The target was an oxidoreductase molybdopterin-binding domain-containing protein, possibly a single domain of it, with the sequence: MKKILLGLSVLMITLTITVKTQAQSITISGEGITPLTITKGMFVDMKQVVVMAKAHDEKVHRYSGVTIADLLTKAGVMLGDSAKKHTVTSYIIVTAADNYKAIYTLAEIDPLFANRSIILADREDKKALPVQDGPFQIIVPGEKKHGRWIRQVTGIQVVQVK

The starting binder was a nanobody, numbered here sequentially along its chain: EVQLVESGGGLVQPGGSLTLSCAASGFTFGLFIMAWYRQAPGKKRELVAGVSDPGTTNYMDSVKGRFTISRDNAKNSVYLQMNSLRAEDTAVYYCAAFDVFNPADEYWGQGTLVTVSS

The two are predicted to dock like this:
Amino acid sequence: MKKILLGLSVLMITLTITVKTQAQSITISGEGITPLTITKGMFVDMKQVVVMAKAHDEKVHRYSGVTIADLLTKAGVMLGDSAKKHTVTSYIIVTAADNYKAIYTLAEIDPLFANRSIILADREDKKALPVQDGPFQIIVPGEKKHGRWIRQVTGIQVVQVK
Amino acid sequence: EVQLVESGGGLVQPGGSLTLSCAASGFTFGLFIMAWYRQAPGKKRELVAGVSDPGTTNYMDSVKGRFTISRDNAKNSVYLQMNSLRAEDTAVYYCAAFDVFNPADEYWGQGTLVTVSS
């Protein structure tokens, strides 16, 4: 009697295990800190701020997201009065998905030293960033050139000058 | 209650000047980005100028060099000095306030009319 049913069920299960593209995350690393991966879910639970800045399109937009200072503090970087020497001798390397990199001094990140807020944004004018920029972009308010507005950020590395 | 009250609109000849003022109340002024928007008949509302605390300014290209935004945190006021006015500057001008720490919160004044004609 019939032996017909075994081959088709296994094939269907393997086709359904296609891994979805997961939400992009950002890894914060550096000497003397525990590496931290910030998922989209963790990002949206952090304190959100708004900055106004002129983009590549020569239009002024409102960007919202998290200050780089708060991201670094969440990863265990010391900022403020007790960390002044470390702050003036340190910088960060921000890396994009295509391996483009830029450098920011820790002093331009620390609100003790800098008047502007450099942020990691996930929204532009209340909407998700454009696909070519998102899901995460660095916004540098008041800077005339946009070469440090790193798009599609994947990593932030803290480095202390020797 | 948050209130934004504009003043200083009016009729002016091309090449003339006006100063718009916006008096703000009902919030901690230093925690807000202040801005001027305008809307001409049949057009979408557009950003004219914005100013943050501690004072970073932004201007649309067509007004840069002619308009100056400023804020006085002690008086809870924001100003727009408009020089070298042109017919295309004719619009209703709105004061706006954006909460830096609550991105969904935005507030708008009632608007003041600026008419530039000979």
């Amino acid at each position: 009697m019939k032996k017909i049913l075994l081959g088709l069920s296994v094939l269907m299960i393997t086709l359904t295990i296609t891994v979805k593209t997961q939400a992009q995350s950002i890894t914060i690393s550096g000497e003397g800190i525990t590496p931290l991966t910030i998922t989209k879910g963790m990002f949206v639970d952090m304190k959100q701020v708004v900055v106004m800045a002129k983009a590549h399109d020569e239009k002024v937009h409102r960007y919202s997201g998290v200050t780089i200072a708060d991201l670094l503090t969440k990863a265990g970087v010391m900022l403020g009065d007790s960390a002044k020497k470390h702050t003036v001798t340190s910088y960060i390397i921000v890396t994009a998905a295509d391996n483009y990199k830029a450098i920011y001094t820790l002093a331009e990140i620390d609100p003790l030293f800098a008047n502007r807020s450099i942020i990691l944004a996930d929204r532009e004018d209340k909407k998700a960033l454009p696909v070519q920029d998102g899901p995460f972009q660095i916004i540098v308010p008041g800077e005339k050139k946009h070469g440090r507005w790193i798009r599609q950020v994947t990593g932030i590395q803290v480095v202390q000058v020797k | 209650e948050v209130q934004l009250v504009e003043s200083g609109g009016g009729l002016v000849q091309p090449g003339g000047s006006l100063t718009l003022s916006c008096a703000a109340s009902g919030f901690t002024f230093g925690l807000f980005i202040m801005a001027w928007y305008r809307q001409a008949p049949g057009k979408k509302r557009e950003l004219v100028a914005g100013v943050s605390d501690p004072g970073t300014t932004n201007y649309m290209d067509s007004v840069k060099g002619r308009f100056t935004i400023s804020r006085d945190n002690a008086k809870n006021s924001v100003y727009l000095q408009m020089n070298s006015l042109r017919a295309e500057d004719t619009a209703v001008y709105y004061c706006a306030a954006f909460d830096v720490f609550n991105p969904a919160d935005e507030y708008w004044g009632q608007g003041t009319l600026v008419t530039v004609s000979s």

All structures and binding effects below are model predictions, and experiments might show something different.

The first trial, F101→Y in the binder's CDR3, increased predicted affinity over the starting design. The phenylalanine had rested against target K47 and V49, and the tyrosine kept the same partners. An aromatic ring suits such a site because it can lie against both a valine and the hydrocarbon stem of a lysine. The added hydroxyl may have been more comfortable near the charged end of K47 or in solvent, but no new contact accounted for the gain. This variant became the baseline, the best design so far and the one on which the next edit was made.

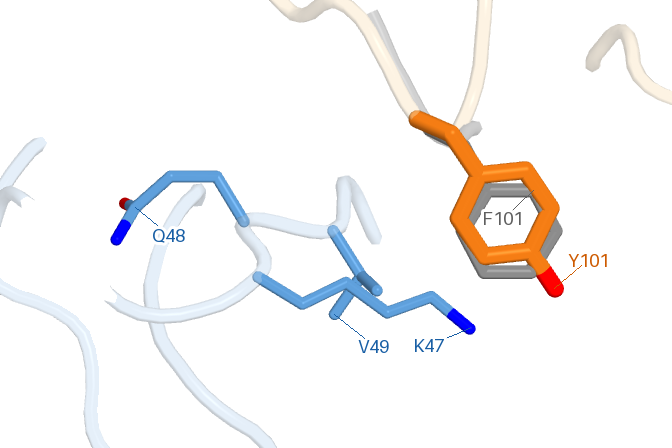
Binder edit F101→Y is shown with the old side chain in gray, the new one in orange, and target K47, Q48 and V49 in blue. The close-ups each come from a single predicted structure, whose polar contacts are dashed; the description keeps to bonds found in a majority of the models.

With F98→Y, also in CDR3, the nanobody was predicted to bind far more weakly than the baseline. F98 had lain against target M52 and R62, where a phenyl ring can meet both the flexible methionine and the long arginine side chain. The tyrosine variant could not be placed reliably on the target, so its contacts were unknown. One possible explanation is that the site had neither room nor a hydrogen-bonding partner for a hydroxyl. F98 was retained.

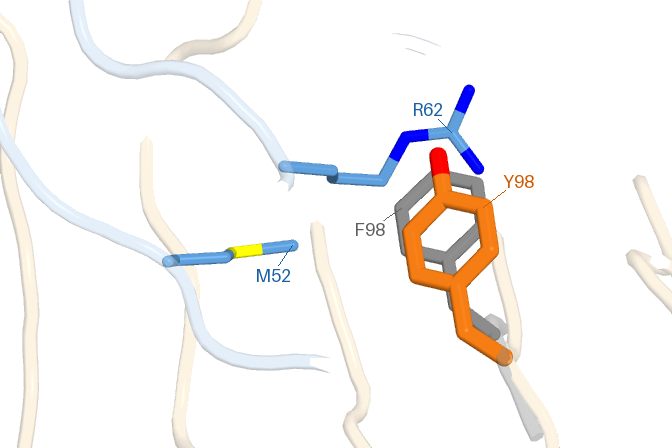
Binder edit F98→Y is shown beside target M52 and R62.

In CDR1, I33→Y made predicted affinity much lower. The isoleucine had touched target V50, V51 and M52, a nonpolar stretch well matched to a branched aliphatic side chain. The model gave no dependable arrangement for the new complex. A long, rigid tyrosine may have been too large for the space, and the edit was dropped.

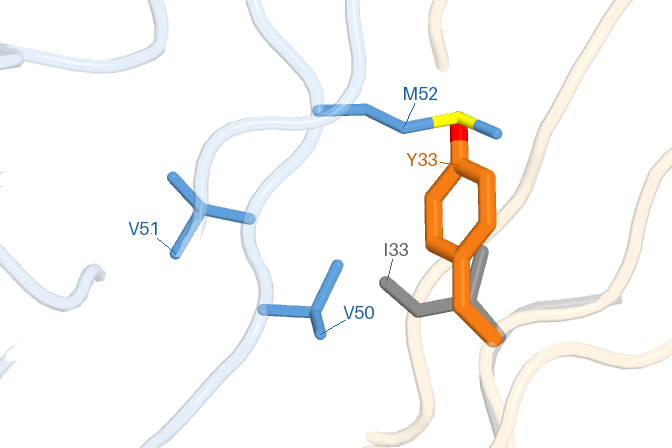
Binder edit I33→Y is overlaid on the earlier design's pose, with target V50, V51 and M52.

The CDR3 edit A104→D gave a variant that was predicted to bind more tightly. Alanine had only grazed target K126, and aspartate did the same, so direct contact did not explain the improvement. A negative charge near a lysine can nevertheless be favorable without close approach, which makes longer-range attraction a reasonable inference. D104 joined Y101 in the baseline.

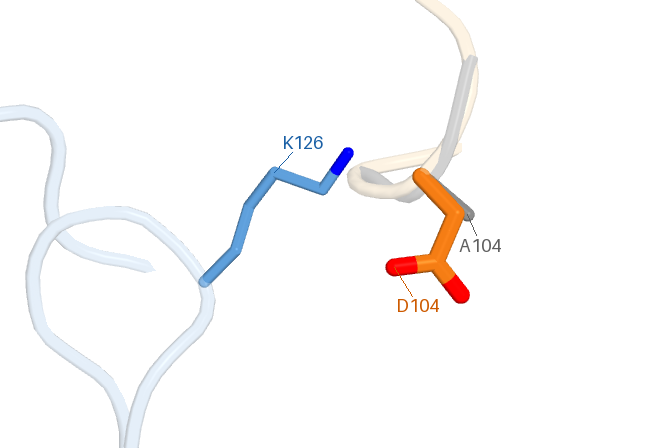
Binder edit A104→D is shown near target K126.

Predicted affinity decreased sharply with E106→Q, further along CDR3. The glutamate had formed salt bridges with target R62 and K126, whereas the glutamine variant had no trustworthy binding geometry. Glutamine is nearly the same size and can still make hydrogen bonds, but it is neutral. The comparison therefore suggested that the negative charge itself mattered between these basic residues. The baseline kept E106.

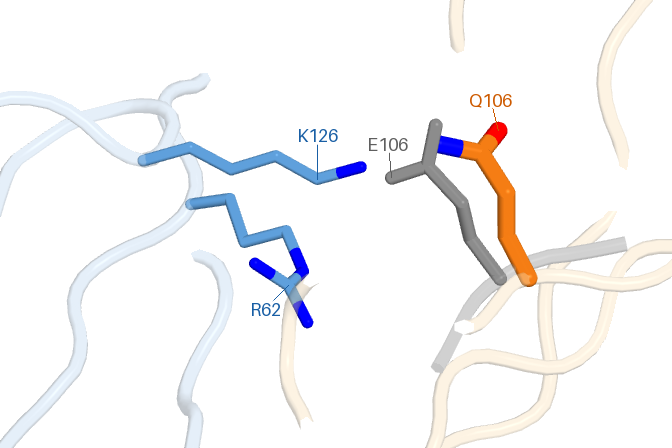
Binder edit E106→Q is shown with target R62 and K126.

The next trial, I33→N in CDR1, left the nanobody far less likely to bind, by the model. In the current baseline, I33 sat against target V50 and M52, and with asparagine the position of the binder became uncertain. A polar amide would probably lose contact with water there while gaining little from the nonpolar side chains. Together with the tyrosine result, this pointed to a need for both moderate size and hydrophobicity, and isoleucine stayed.

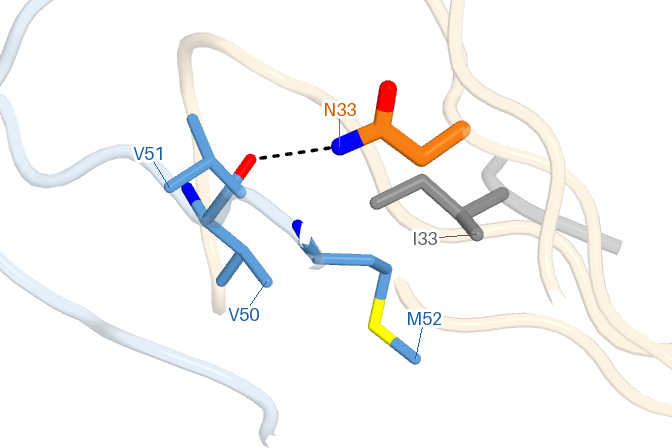
Binder edit I33→N is shown alongside target V50, V51 and M52.

Predicted affinity was higher after G50→A in the binder's CDR2. Glycine, lacking a side chain, had made only marginal contact with target M52, while alanine settled against it. The added methyl group probably filled a small gap beside a methionine that binder I33 and F98 also contacted, although stiffening of the backbone could have contributed. A50 was carried forward with Y101 and D104.

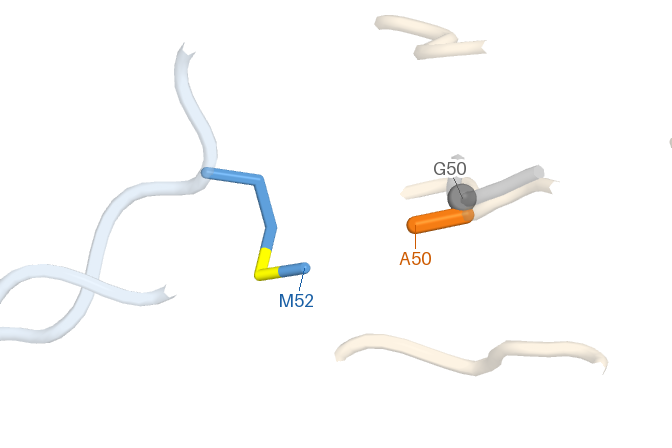
Binder edit G50→A is shown next to target M52.

Against this new baseline, F98→L in CDR3 was predicted to bind much more weakly. Leucine still reached target M52 and R62, as phenylalanine had, so the identity of the partners did not explain the loss. The difference may have lain in the quality of the fit. A flat aromatic face offers interactions with methionine sulfur and with arginine that a branched aliphatic group cannot reproduce. The edit was not kept.

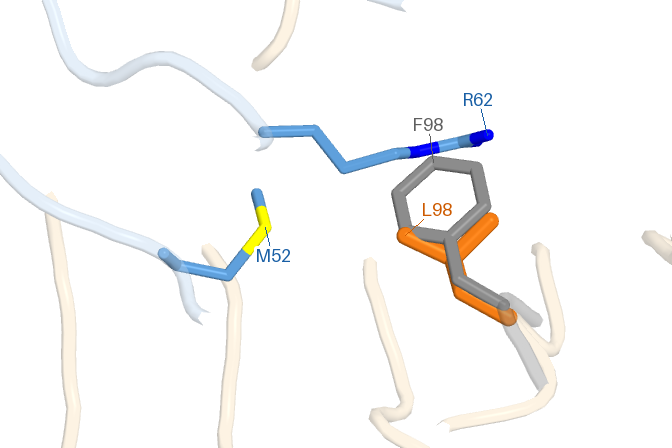
Binder edit F98→L is shown with target M52 and R62.

At the same position, F98→N greatly decreased predicted affinity. The model could not settle on a bound arrangement, leaving no new contacts to compare with those of the ring on target M52 and R62. Asparagine is both smaller and more polar than phenylalanine, and it would be expected to cover the methionine poorly. The baseline was unchanged.

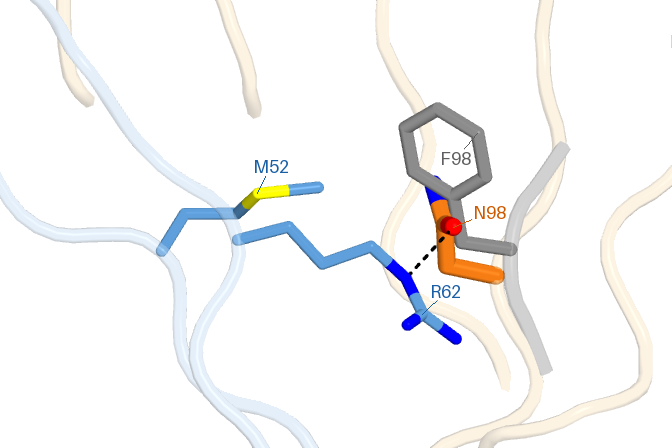
Target M52 and R62 are drawn around binder edit F98→N.

The F98→V variant was, by the model, much less likely to bind than the baseline. Its placement on the target was also unresolved. Valine preserves nonpolar character, but its short side chain probably could not span the distance to target M52 and R62. As with leucine, hydrophobicity alone appeared insufficient, and phenylalanine remained.

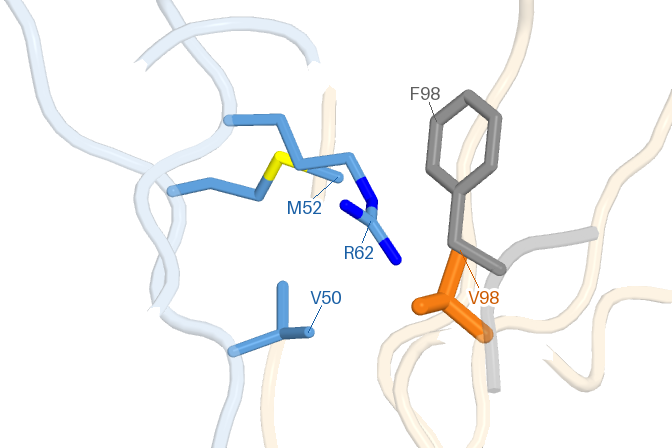
Binder edit F98→V is shown near target V50, M52 and R62.

Elsewhere in CDR3, Y101→R resulted in far lower predicted affinity. The tyrosine's packing against target K47 and V49 was replaced by a positive charge close to that of K47. Binder F98 also lost its contact with target M52, so the disturbance extended beyond the edited residue. Charge repulsion and the loss of the ring may together have shifted the loop. Y101 was retained.

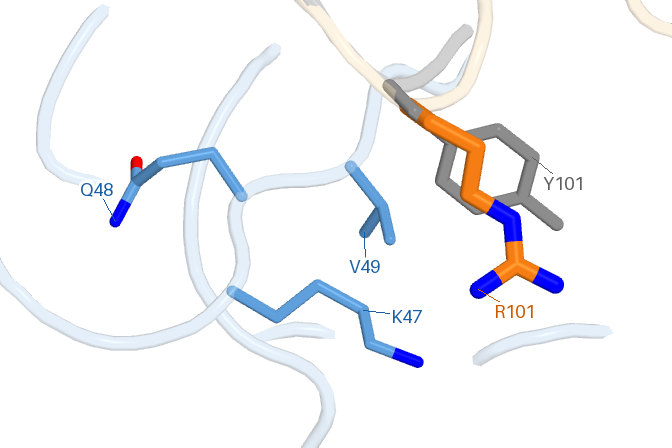
Binder edit Y101→R is shown beside target K47, Q48 and V49.

With F98→D, the nanobody was predicted to bind far more weakly. Aspartate could in principle pair with target R62, but no reliable complex emerged to support that possibility. The edit removed the ring that had covered target M52 and R62 and put a short, charged group in its place, probably a poor neighbor for methionine. It was discarded.

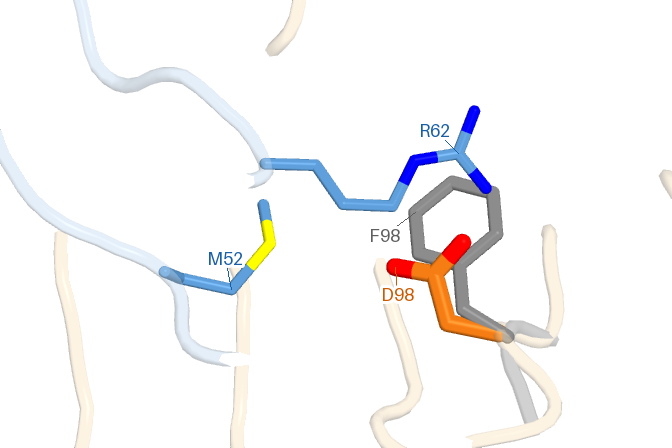
Binder edit F98→D is overlaid on the earlier design's pose, with target M52 and R62.

The trial of E106→Y in CDR3 produced a large decrease in predicted affinity. In the baseline, the glutamate paired ionically with target R62 and K126 and also lay against the lysine. The tyrosine variant could not be positioned with confidence. Although aromatic rings can interact favorably with cations, tyrosine shared with glutamine the lack of a negative charge, the simplest explanation for both results. E106 stayed in place.

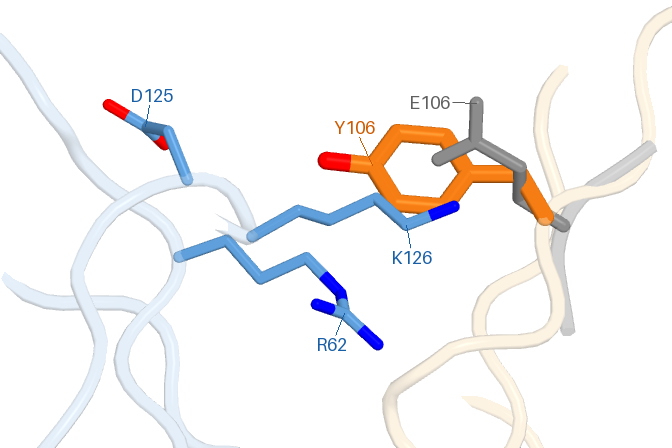
Binder edit E106→Y is shown with target R62, D125 and K126.

In CDR2, A50→F made the design less likely to bind, by the model. Phenylalanine kept the alanine's contact with target M52 and extended to target V60, but binder N58 lost its packing against both residues. The ring thus seemed to gain its place by displacing a neighbor. Since alanine had outperformed glycine, the site appeared to have room for a small side chain but not a bulky one, and A50 was kept.

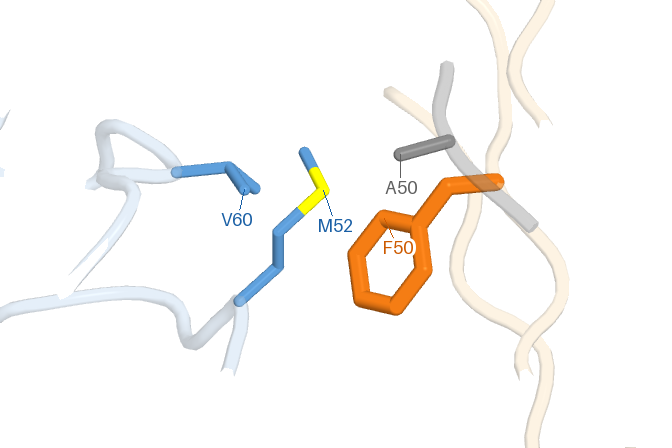
Binder edit A50→F is shown beside target M52 and V60.

Predicted affinity was lower with Y101→W in CDR3. Tryptophan rested on target K47 and V49 just as tyrosine had, so the contacts offered no clear cause. Its larger ring system may have fitted the surface less well. The penalty was smaller than for arginine, consistent with a preference for an uncharged aromatic residue, and the baseline retained tyrosine.

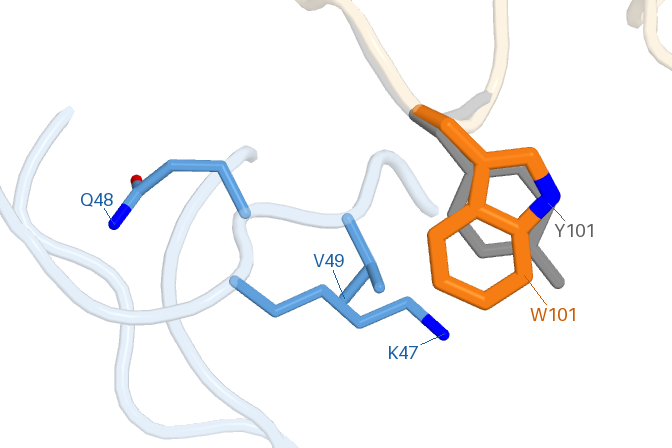
Binder edit Y101→W is shown with target K47, Q48 and V49.

The best design of the series carried G50→A + F101→Y + A104→D and was predicted to bind far more tightly than the starting nanobody. Its sequence was: EVQLVESGGGLVQPGGSLTLSCAASGFTFGLFIMAWYRQAPGKKRELVAAVSDPGTTNYMDSVKGRFTISRDNAKNSVYLQMNSLRAEDTAVYYCAAFDVYNPDDEYWGQGTLVTVSS

Its interface was modelled with confidence. In this complex, binder D104 formed a salt bridge with target R123, a contact not seen when the edit was introduced but consistent with the benefit of an acidic residue there.

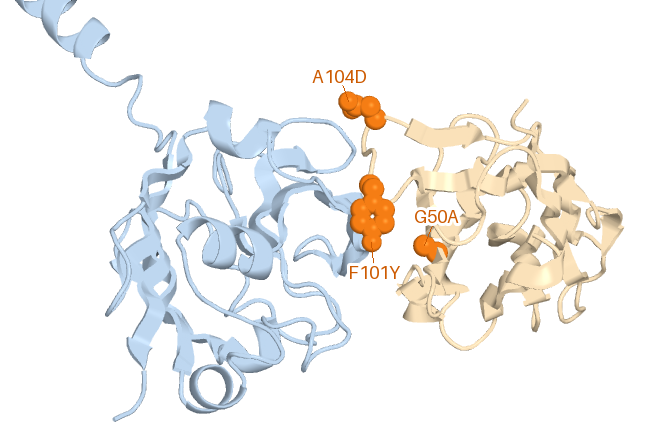
The whole final complex is shown with the target in pale blue, the binder in pale orange, and the side chains that differ from the start as orange spheres.

Overall, the predictions favored a binder that covered the nonpolar strand surface around target V50, M52 and V60 with closely fitted side chains. On the binder, this meant a medium-sized aliphatic residue at I33, a small one at A50, and phenylalanine at 98, where every replacement tried was strongly disfavored. Tyrosine was the best residue tested at 101, against target K47 and V49. Acidic residues at binder 104 and 106 complemented target R62, R123 and K126. The backbone hydrogen bond from binder V100 to target V50, the packing of binder L47, N58 and P103, and the salt bridge from binder D61 to target K54 also belonged to the modelled interface, although no trial edited those residues. The changes to avoid, according to the predictions, were bulky rings at binder 33 and 50, polar groups at 33 and 98, loss of the ring at 98, a positive charge or larger ring at 101, and removal of the negative charge at 106.